Antibody Fv variants against a Bacteroidales DUF4406 domain

The target is a DUF4406 domain-containing protein from Bacteroidales: MRVYISGKITGLPFDEVENNFNAAQMRLEEEGFAVVNPLDNGMPPGGKWIEHMKADIKLLMECDTIYLLNNWKHSEGAIIERYLAISLGYDVIEQIK

The starting antibody, with heavy (HC) and light (LC) chains each numbered sequentially: VH: QVQLVQSGAEVKKPGSSVKVSCKASGGIFSLAAISWVRQAPGQGLEWMGWIIVRYGTTNYAQKFQGRVIITADESSNTAYMELNSLKSEDTAVYYCAKMLIFSDYYYGKMYGGAMYIWGQGTMVTVSS VL: DIVLTQTPLSLPVSLGDQASISCRSSQSLLSSNGSNYLHWYLQKPGQSPKLLIYKASNRASGVPDRFSGSGSGTDFTLKISRVEAEDLGVYFCSQSSEDGRITFGAGTKLELK

Backbone model:
């Protein structure tokens, strides 16, 4: 079972972004999930939002489950990823808090 | 659960080589970063190097450059650390560990990582 | 390489004491993205190391809240609010900011008086 972590990146200090995604990765791996973390999407420096979004969607396509961070509702990218995952029949897990 | 299981203890002669294996179960090995750390008896931790499995990219501590080779085999979910030209001071427990990868999302720079899942260690003894 | 200097090297305590361990870096560990790439590990006798704190102040999963990390730049501190028997062992700080290379401090042994 491969889980994609989805949440807000743009508009937050990157230290906070890194903390949010890595904490989720550690927690999910402890529970036995195979985790895909989009912070390692391989984008070249200076990439535009749309190019990051395309790379992240490719990673999402390798999964069967989406994990929604608490801030997903405030992220255009996470909203898109959630809609796509639900439309494709993924399991959906929401972060508790 | 993600687990790392290492090969058994080895006794080696000076001048020989050792290759320690680290088998991952759980997680996605192709996306993993695996670090190798050793600890001589009664001493502290010494980082040797890491590999990013997907790209085969390695980074070695300066002290071990030219003597250590870190590899990964995705078909068996196994990382390897080979240390050549062994000396008695290479007697140590050798650990593999999975890293949280830290990078600059926008610039692709790697800051190594924090080792959050550790193998059980492999004792390597180098004696004549 | 970045050198990490831990003090003290040995810290005798009684159970229930507050403990504080320092790690000083030869170079700033504060990256341009605002992260301090300084981590803390505990190695209990006969065990592999375990991650306690990453990026100066973030507790790893399953780590009790009596452990806290603080600091920025070159000076970092690990605090244990009430030492328990299971906390005894050797504490290492580690950095991962120099060109992706990793170094460790020499360790601080937390032991009973």
């Amino acid at each position: 079972m491969r889980v994609y972590i989805s949440g807000k990146i743009t508009g937050l200090p990157f230290d906070e972004v890194e903390n949010n995604f890595n904490a989720a990765q550690m927690r999910l791996e402890e529970e036995g999930f195979a985790v895909v973390n989009p912070l390692d999407n391989g984008m070249p420096p200076g990439g535009k939002w749309i190019e990051h979004m395309k790379a992240d969607i490719k990673l999402l396509m390798e999964c069967d489950t989406i994990y929604l961070l608490n801030n997903w509702k405030h992220s255009e990218g996470a909203i898109i990823e959630r809609y796509l995952a639900i439309s494709l029949g993924y399991d959906v897990i929401e972060q508790i808090k | 659960q993600v687990q790392l299981v290492q090969s058994g203890a080895e006794v080696k002669k000076p001048g020989s080589s050792v290759k320690v294996s680290c088998k991952a179960s759980g997680g996605i090995f192709s996306l993993a970063a695996i670090s190798w750390v050793r600890q001589a008896p009664g001493q502290g931790l010494e980082w040797m190097g890491w590999i990013i499995v997907r790209y085969g990219t390695t980074n070695y501590a300066q002290k071990f450059q030219g003597r250590v080779i870190i590899t990964a085999d995705e078909s068996s979910n196994t990382a390897y650390m080979e240390l050549n030209s062994l000396k008695s001071e290479d007697t140590a427990v050798y650990y593999c560990a999975k890293m949280l990868i830290f990078s600059d999302y926008y610039y692709g720079k790697m800051y190594g990582g924090a080792m959050y899942i550790w193998g059980q260690g492999t004792m390597v003894t180098v004696s004549s | 390489d970045i050198v990490l200097t831990q003090t003290p090297l040995s810290l005798p305590v009684s159970l229930g004491d507050q403990a504080s361990i320092s790690c000083r870096s030869s170079q700033s560990l504060l990256s341009s993205n605002g992260s301090n790439y300084l981590h803390w590990y505990l190695q209990k006798p006969g065990q592999s190391p375990k991650l306690l704190i990453y990026k100066a102040s973030n507790r790893a999963s399953g780590v009790p809240d009596r452990f806290s990390g603080s600091g920025s730049g070159t000076d970092f501190t690990l605090k244990i609010s009430r030492v328990e028997a299971e906390d005894l062992g050797v504490y290492f700080c580690s950095q991962s900011s120099e060109d992706g290379r990793i170094t460790f401090g020499a360790g601080t042994k937390l032991e009973l008086k």

Nothing here was measured; all structures and effects on binding are computed predictions.

1. Is HC G27Y predicted to bind more strongly, more weakly or about the same as the running best, for now the starting design? About the same, so it is not kept. Glycine in CDR-H1 only grazes target A34, and the much larger tyrosine does no more. Nearby, HC I28 loses its contact with A34, while farther away HC Y106 gains one with target I9.

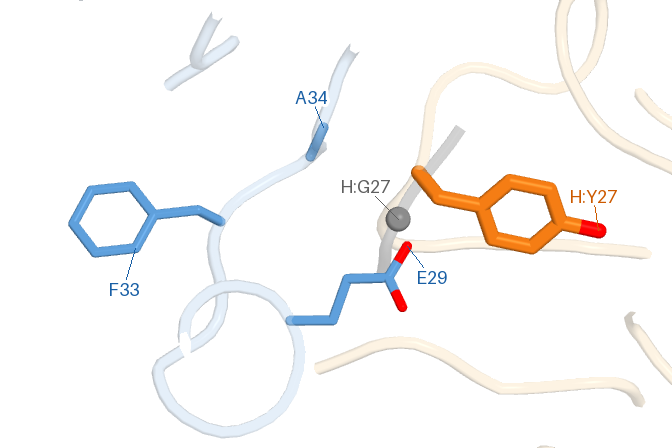
HC G27Y near target E29, F33 and A34, with the old side chain gray, the new one orange and target residues blue. In every panel, a dashed line is a polar contact in that particular model; the text goes by what most predictions agree on, which may be fewer bonds.

2. Does HC I28S disrupt the modelled association with the target? No, association is essentially unaffected, and the running best stands. This CDR-H1 isoleucine lies against target strand residues R2, A34 and V36. Serine keeps the A34 contact, gives up V36 and hydrogen-bonds to R2, so a polar bond may be making up for lost hydrophobic surface.

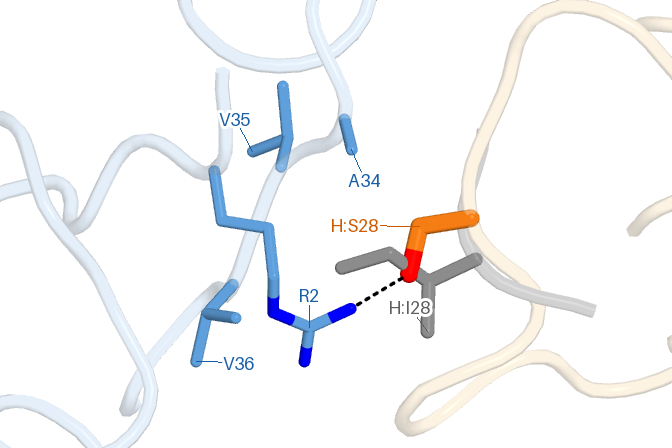
HC I28S with target R2, A34, V35 and V36.

3. Would LC S35R disrupt binding? Yes, predicted binding suffers, and the edit is dropped. The CDR-L1 serine hydrogen-bonds to D15 and E18 on a target helix. Arginine might seem a natural partner for these acids, but the variant cannot be placed reliably on the target. A long side chain may not fit where a short hydroxyl does.

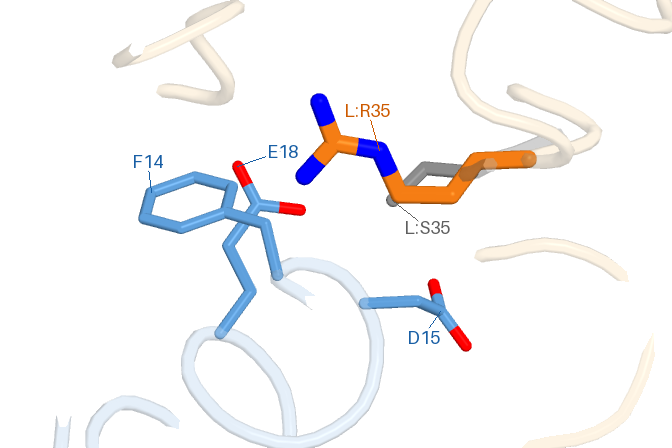
LC S35R with target F14, D15 and E18.

4. Is the HC Y116N variant likely to gain or lose affinity? It is predicted to lose a great deal and is set aside. This CDR-H3 tyrosine rests against target helix residues M26 and E29 and hydrogen-bonds to E29. With asparagine, no dependable binding arrangement emerges. The amide can form hydrogen bonds, but probably lacks the reach and broad face of the ring.

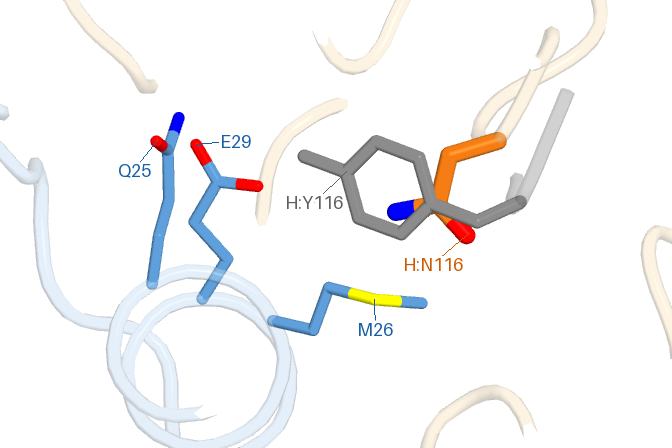
HC Y116N with target Q25, M26 and E29.

5. Which better describes LC S35Y, a stronger binder than the running best or a weaker one? A far weaker one in the prediction, so serine stays. Tyrosine retains a hydroxyl but carries it well beyond the spot from which serine bonds to target D15 and E18, and the modelled complex becomes uncertain. Together with the arginine result, this suggests there is little room here.

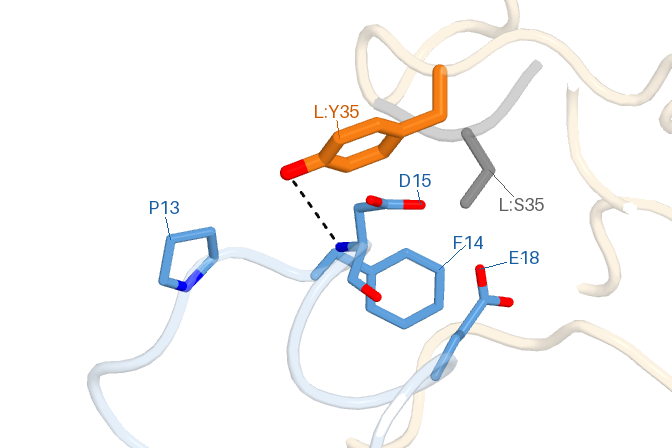
LC S35Y with target P13, F14, D15 and E18.

6. Does HC Y116H count as a stronger binder, a weaker binder or no change? A much weaker predicted binder, and it is discarded. Histidine is aromatic and can hydrogen-bond, yet it yields no trustworthy placement. Its smaller, more polar ring presumably cannot both cover target M26 and reach E29 as tyrosine does.

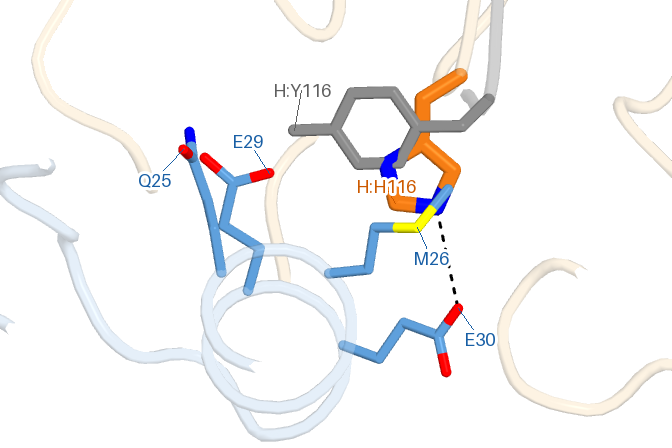
HC Y116H with target Q25, M26, E29 and E30.

7. Does HC Y116A disrupt association with the target? Yes, predicted association is severely disrupted, so tyrosine remains. Alanine removes the ring that meets target M26 and the hydroxyl that bonds to E29, leaving the docking uncertain. All the replacements tried here are smaller than tyrosine, which suggests that its full length matters.

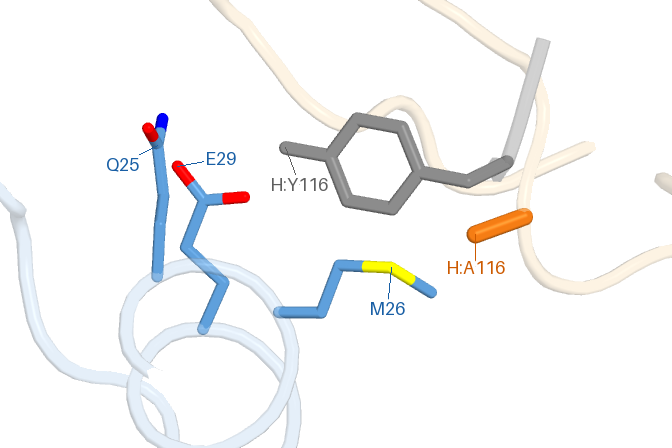
HC Y116A with target Q25, M26 and E29.

8. Would HC Y106L disrupt binding? No, predicted binding looks undisturbed, and the running best is unchanged. This CDR-H3 tyrosine touches target H52, and its backbone hydrogen-bonds to the backbone of target G46. Leucine makes no lasting contact with the target, so those interactions appear dispensable in this variant.

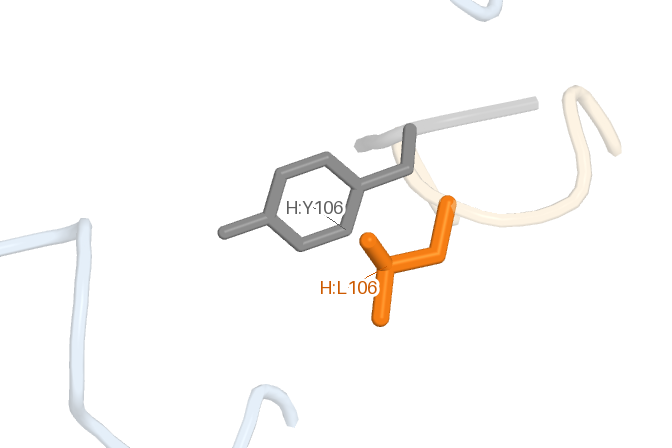
HC Y106L, with the old binder laid onto the new pose and no target residue close enough to draw.

9. Should the LC N33D variant be expected to gain or lose affinity? To lose it heavily, so the edit goes no further. The CDR-L1 asparagine sits against target F14, whereas the aspartate variant has no reliable bound position. The side chains are nearly the same shape, making charge the likely cause: aspartate puts a carboxylate beside a hydrophobic ring and near the target's acidic D15 and E18.

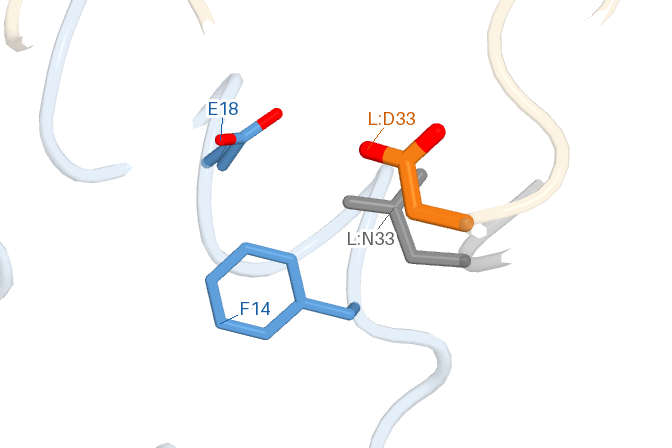
LC N33D with target F14 and E18.

10. Is HC L31H a stronger or a weaker binder than the running best? A stronger one, as modelled, and it becomes the running best. Leucine in CDR-H1 contacts target V36. Histidine preserves that contact and adds a hydrogen bond to E62 on a target helix. The gain plausibly comes from a ring that can lie against a nonpolar neighbour while offering a polar nitrogen to an acid.

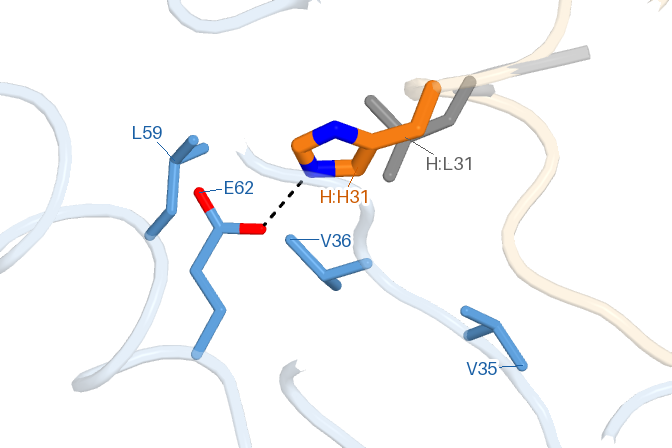
HC L31H with target V35, V36, L59 and E62.

11. Where does HC Y105S fall: stronger, weaker or unchanged? Weaker in predicted binding, and it is not carried forward. This CDR-H3 tyrosine nestles among target I9, F14, L39, N41 and H52, with hydrogen bonds to N41, H52 and D56. Serine merely brushes F14, apparently too short to fill the site. HC Y106 and HC Y107 pick up contacts with target F14 and H52 respectively, but the HC Y106 backbone bond to target G46 disappears, as do the LC N33 contact with F14 and the LC S35 bond to E18.

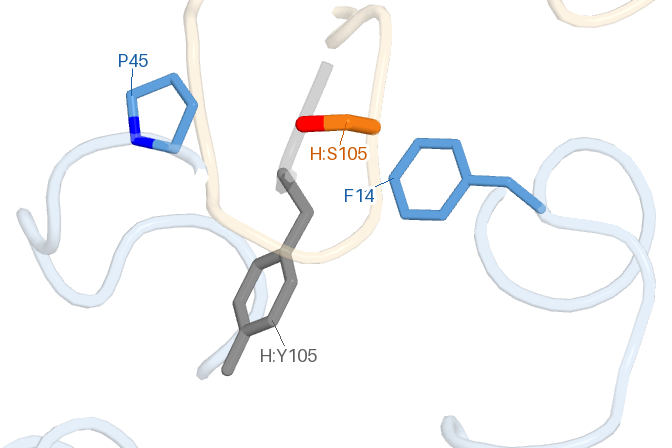
HC Y105S with target F14 and P45, the old binder laid onto the new pose.

12. Does HC S103R disrupt association with the target? No, association is predicted to improve, and the edit joins HC L31H in the running best. The CDR-H3 serine bonds to target E18 through its backbone. Arginine instead reaches a target loop, forming a salt bridge with D40, lying against G42 and hydrogen-bonding to the M43 backbone. Unlike at LC position 35, there seems to be room for its length and charge to be useful.

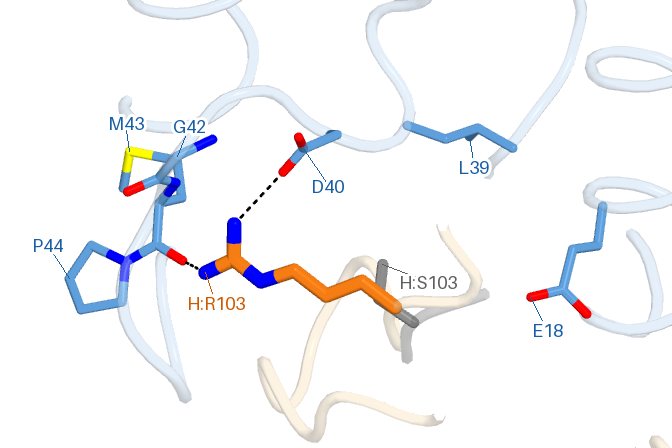
HC S103R with target E18, D40, G42 and M43.

13. Would HC Y106G disrupt binding? Yes, modelled binding weakens, so tyrosine is retained. In the running best it touches target I9, hydrogen-bonds to T10 and pairs backbone to backbone with G46. Glycine holds none of these. The HC R103 backbone gains a bond to target E18, but LC S35 and LC Y37 lose contacts with that acid, and HC Y105 loses its backbone bond to target H52. Leucine also lacked steady contacts yet was tolerated in the starting design, so glycine's flexibility may be what unsettles the loop.

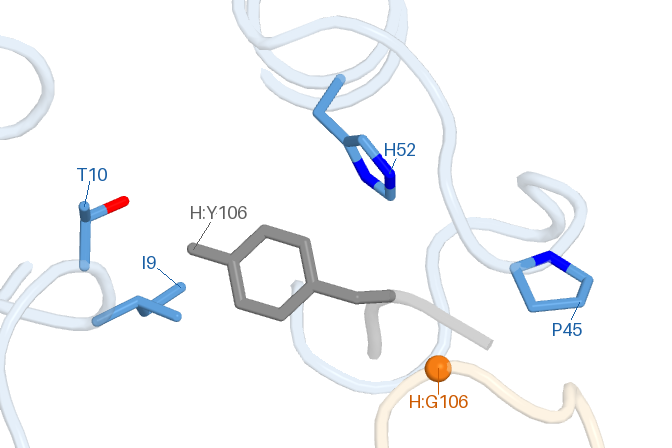
HC Y106G with target I9, T10, P45 and H52.

14. Is the LC D99N variant likely to gain or lose affinity? Neither; predicted affinity holds, and the edit is not adopted. This CDR-L3 position has no persistent target contact as aspartate or asparagine, which may be why removing its charge matters little. A hydrogen bond appears between HC Q1 and the backbone of target E30, without evident benefit.

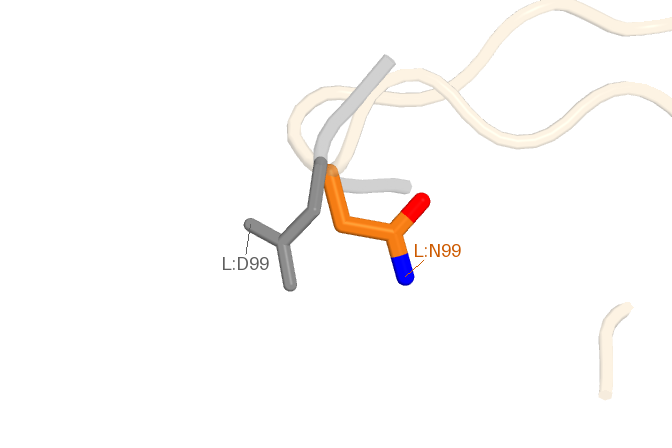
LC D99N, with no target residue close enough to draw.

15. Which describes HC M110F better, a stronger binder or a weaker one? A stronger one by prediction, and it is added to the running best. Neither methionine nor phenylalanine at this CDR-H3 position holds a contact with the target, although HC Y105 now also presses against target D56. The contacts do not really explain the gain; the stiffer ring might support the loop from within.

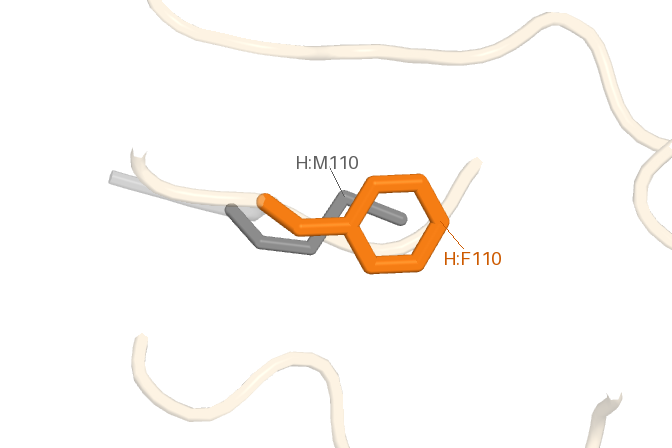
HC M110F, with no target residue near enough to show.

16. Does HC I101N make a stronger binder, a weaker binder or no difference? A weaker predicted binder, so isoleucine stays. In CDR-H3 it rests against target D40. Asparagine hydrogen-bonds to D40 instead, and HC Y55 loses its bond to the backbone of target G42. A new polar bond does not guarantee a gain, and the branched nonpolar side chain may hold this region in a better shape.

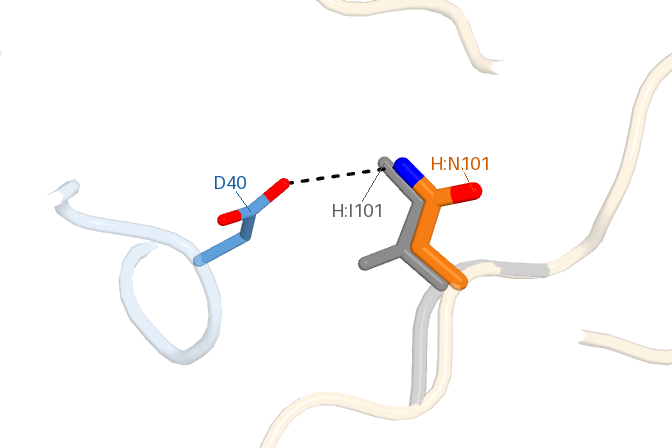
HC I101N with target D40.

17. Does HC Y105H disrupt association with the target? Yes, the computed association is badly disrupted, and the edit is rejected. Tyrosine contacts target I9, F14, L39, H52 and D56 and bonds to the last two, while histidine only skims F14. HC Y106 takes up contacts with F14 and L39 but loses its bonds to target T10 and G46. The HC R103 backbone bonds to target E18, and LC Y37 no longer rests against it. Like serine, histidine seems unable to combine broad nonpolar contact with the reach to D56, though the contacts do not show why its penalty is larger.

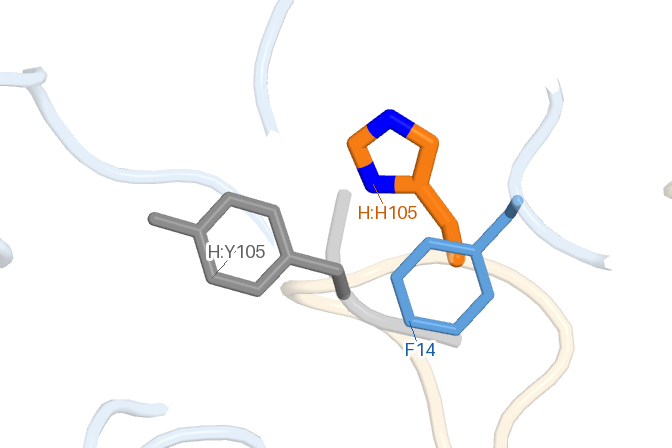
HC Y105H with target F14, the old binder laid onto the new pose.

The best design overall carries HC L31H, S103R and M110F, and is predicted to bind far better than the start, with a confidently modelled interface: VH: QVQLVQSGAEVKKPGSSVKVSCKASGGIFSHAAISWVRQAPGQGLEWMGWIIVRYGTTNYAQKFQGRVIITADESSNTAYMELNSLKSEDTAVYYCAKMLIFRDYYYGKFYGGAMYIWGQGTMVTVSS VL: DIVLTQTPLSLPVSLGDQASISCRSSQSLLSSNGSNYLHWYLQKPGQSPKLLIYKASNRASGVPDRFSGSGSGTDFTLKISRVEAEDLGVYFCSQSSEDGRITFGAGTKLELK

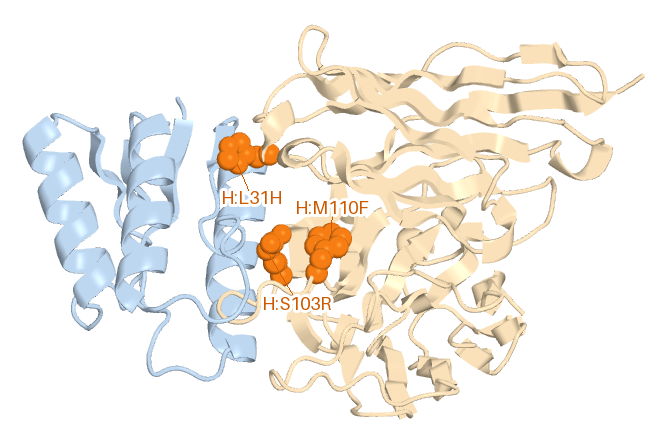
The whole final complex, with the target pale blue, the binder pale orange and side chains that differ from the start as orange spheres.

The predictions favor tyrosine at HC 105, spanning the target's nonpolar I9, F14 and L39 and bonding to D56, and at HC 116, covering target M26 and bonding to E29. Beside target F14, D15 and E18, they favor a small hydroxyl at LC 35 and a neutral amide at LC 33. Target acids offer gains where a partner fits, with histidine at HC 31 for E62 and arginine at HC 103 for D40. The untested salt bridges from HC K98 to target E29 and from LC K55 to target D15 and E18 follow the same theme. Within CDR-H3, the predictions also prefer isoleucine at HC 101 and, perhaps for internal support, phenylalanine at HC 110. They argue against shrinking the tyrosines at HC 105 and 116, adding bulk at LC 35, placing negative charge at LC 33, or using asparagine at HC 101 or glycine at HC 106.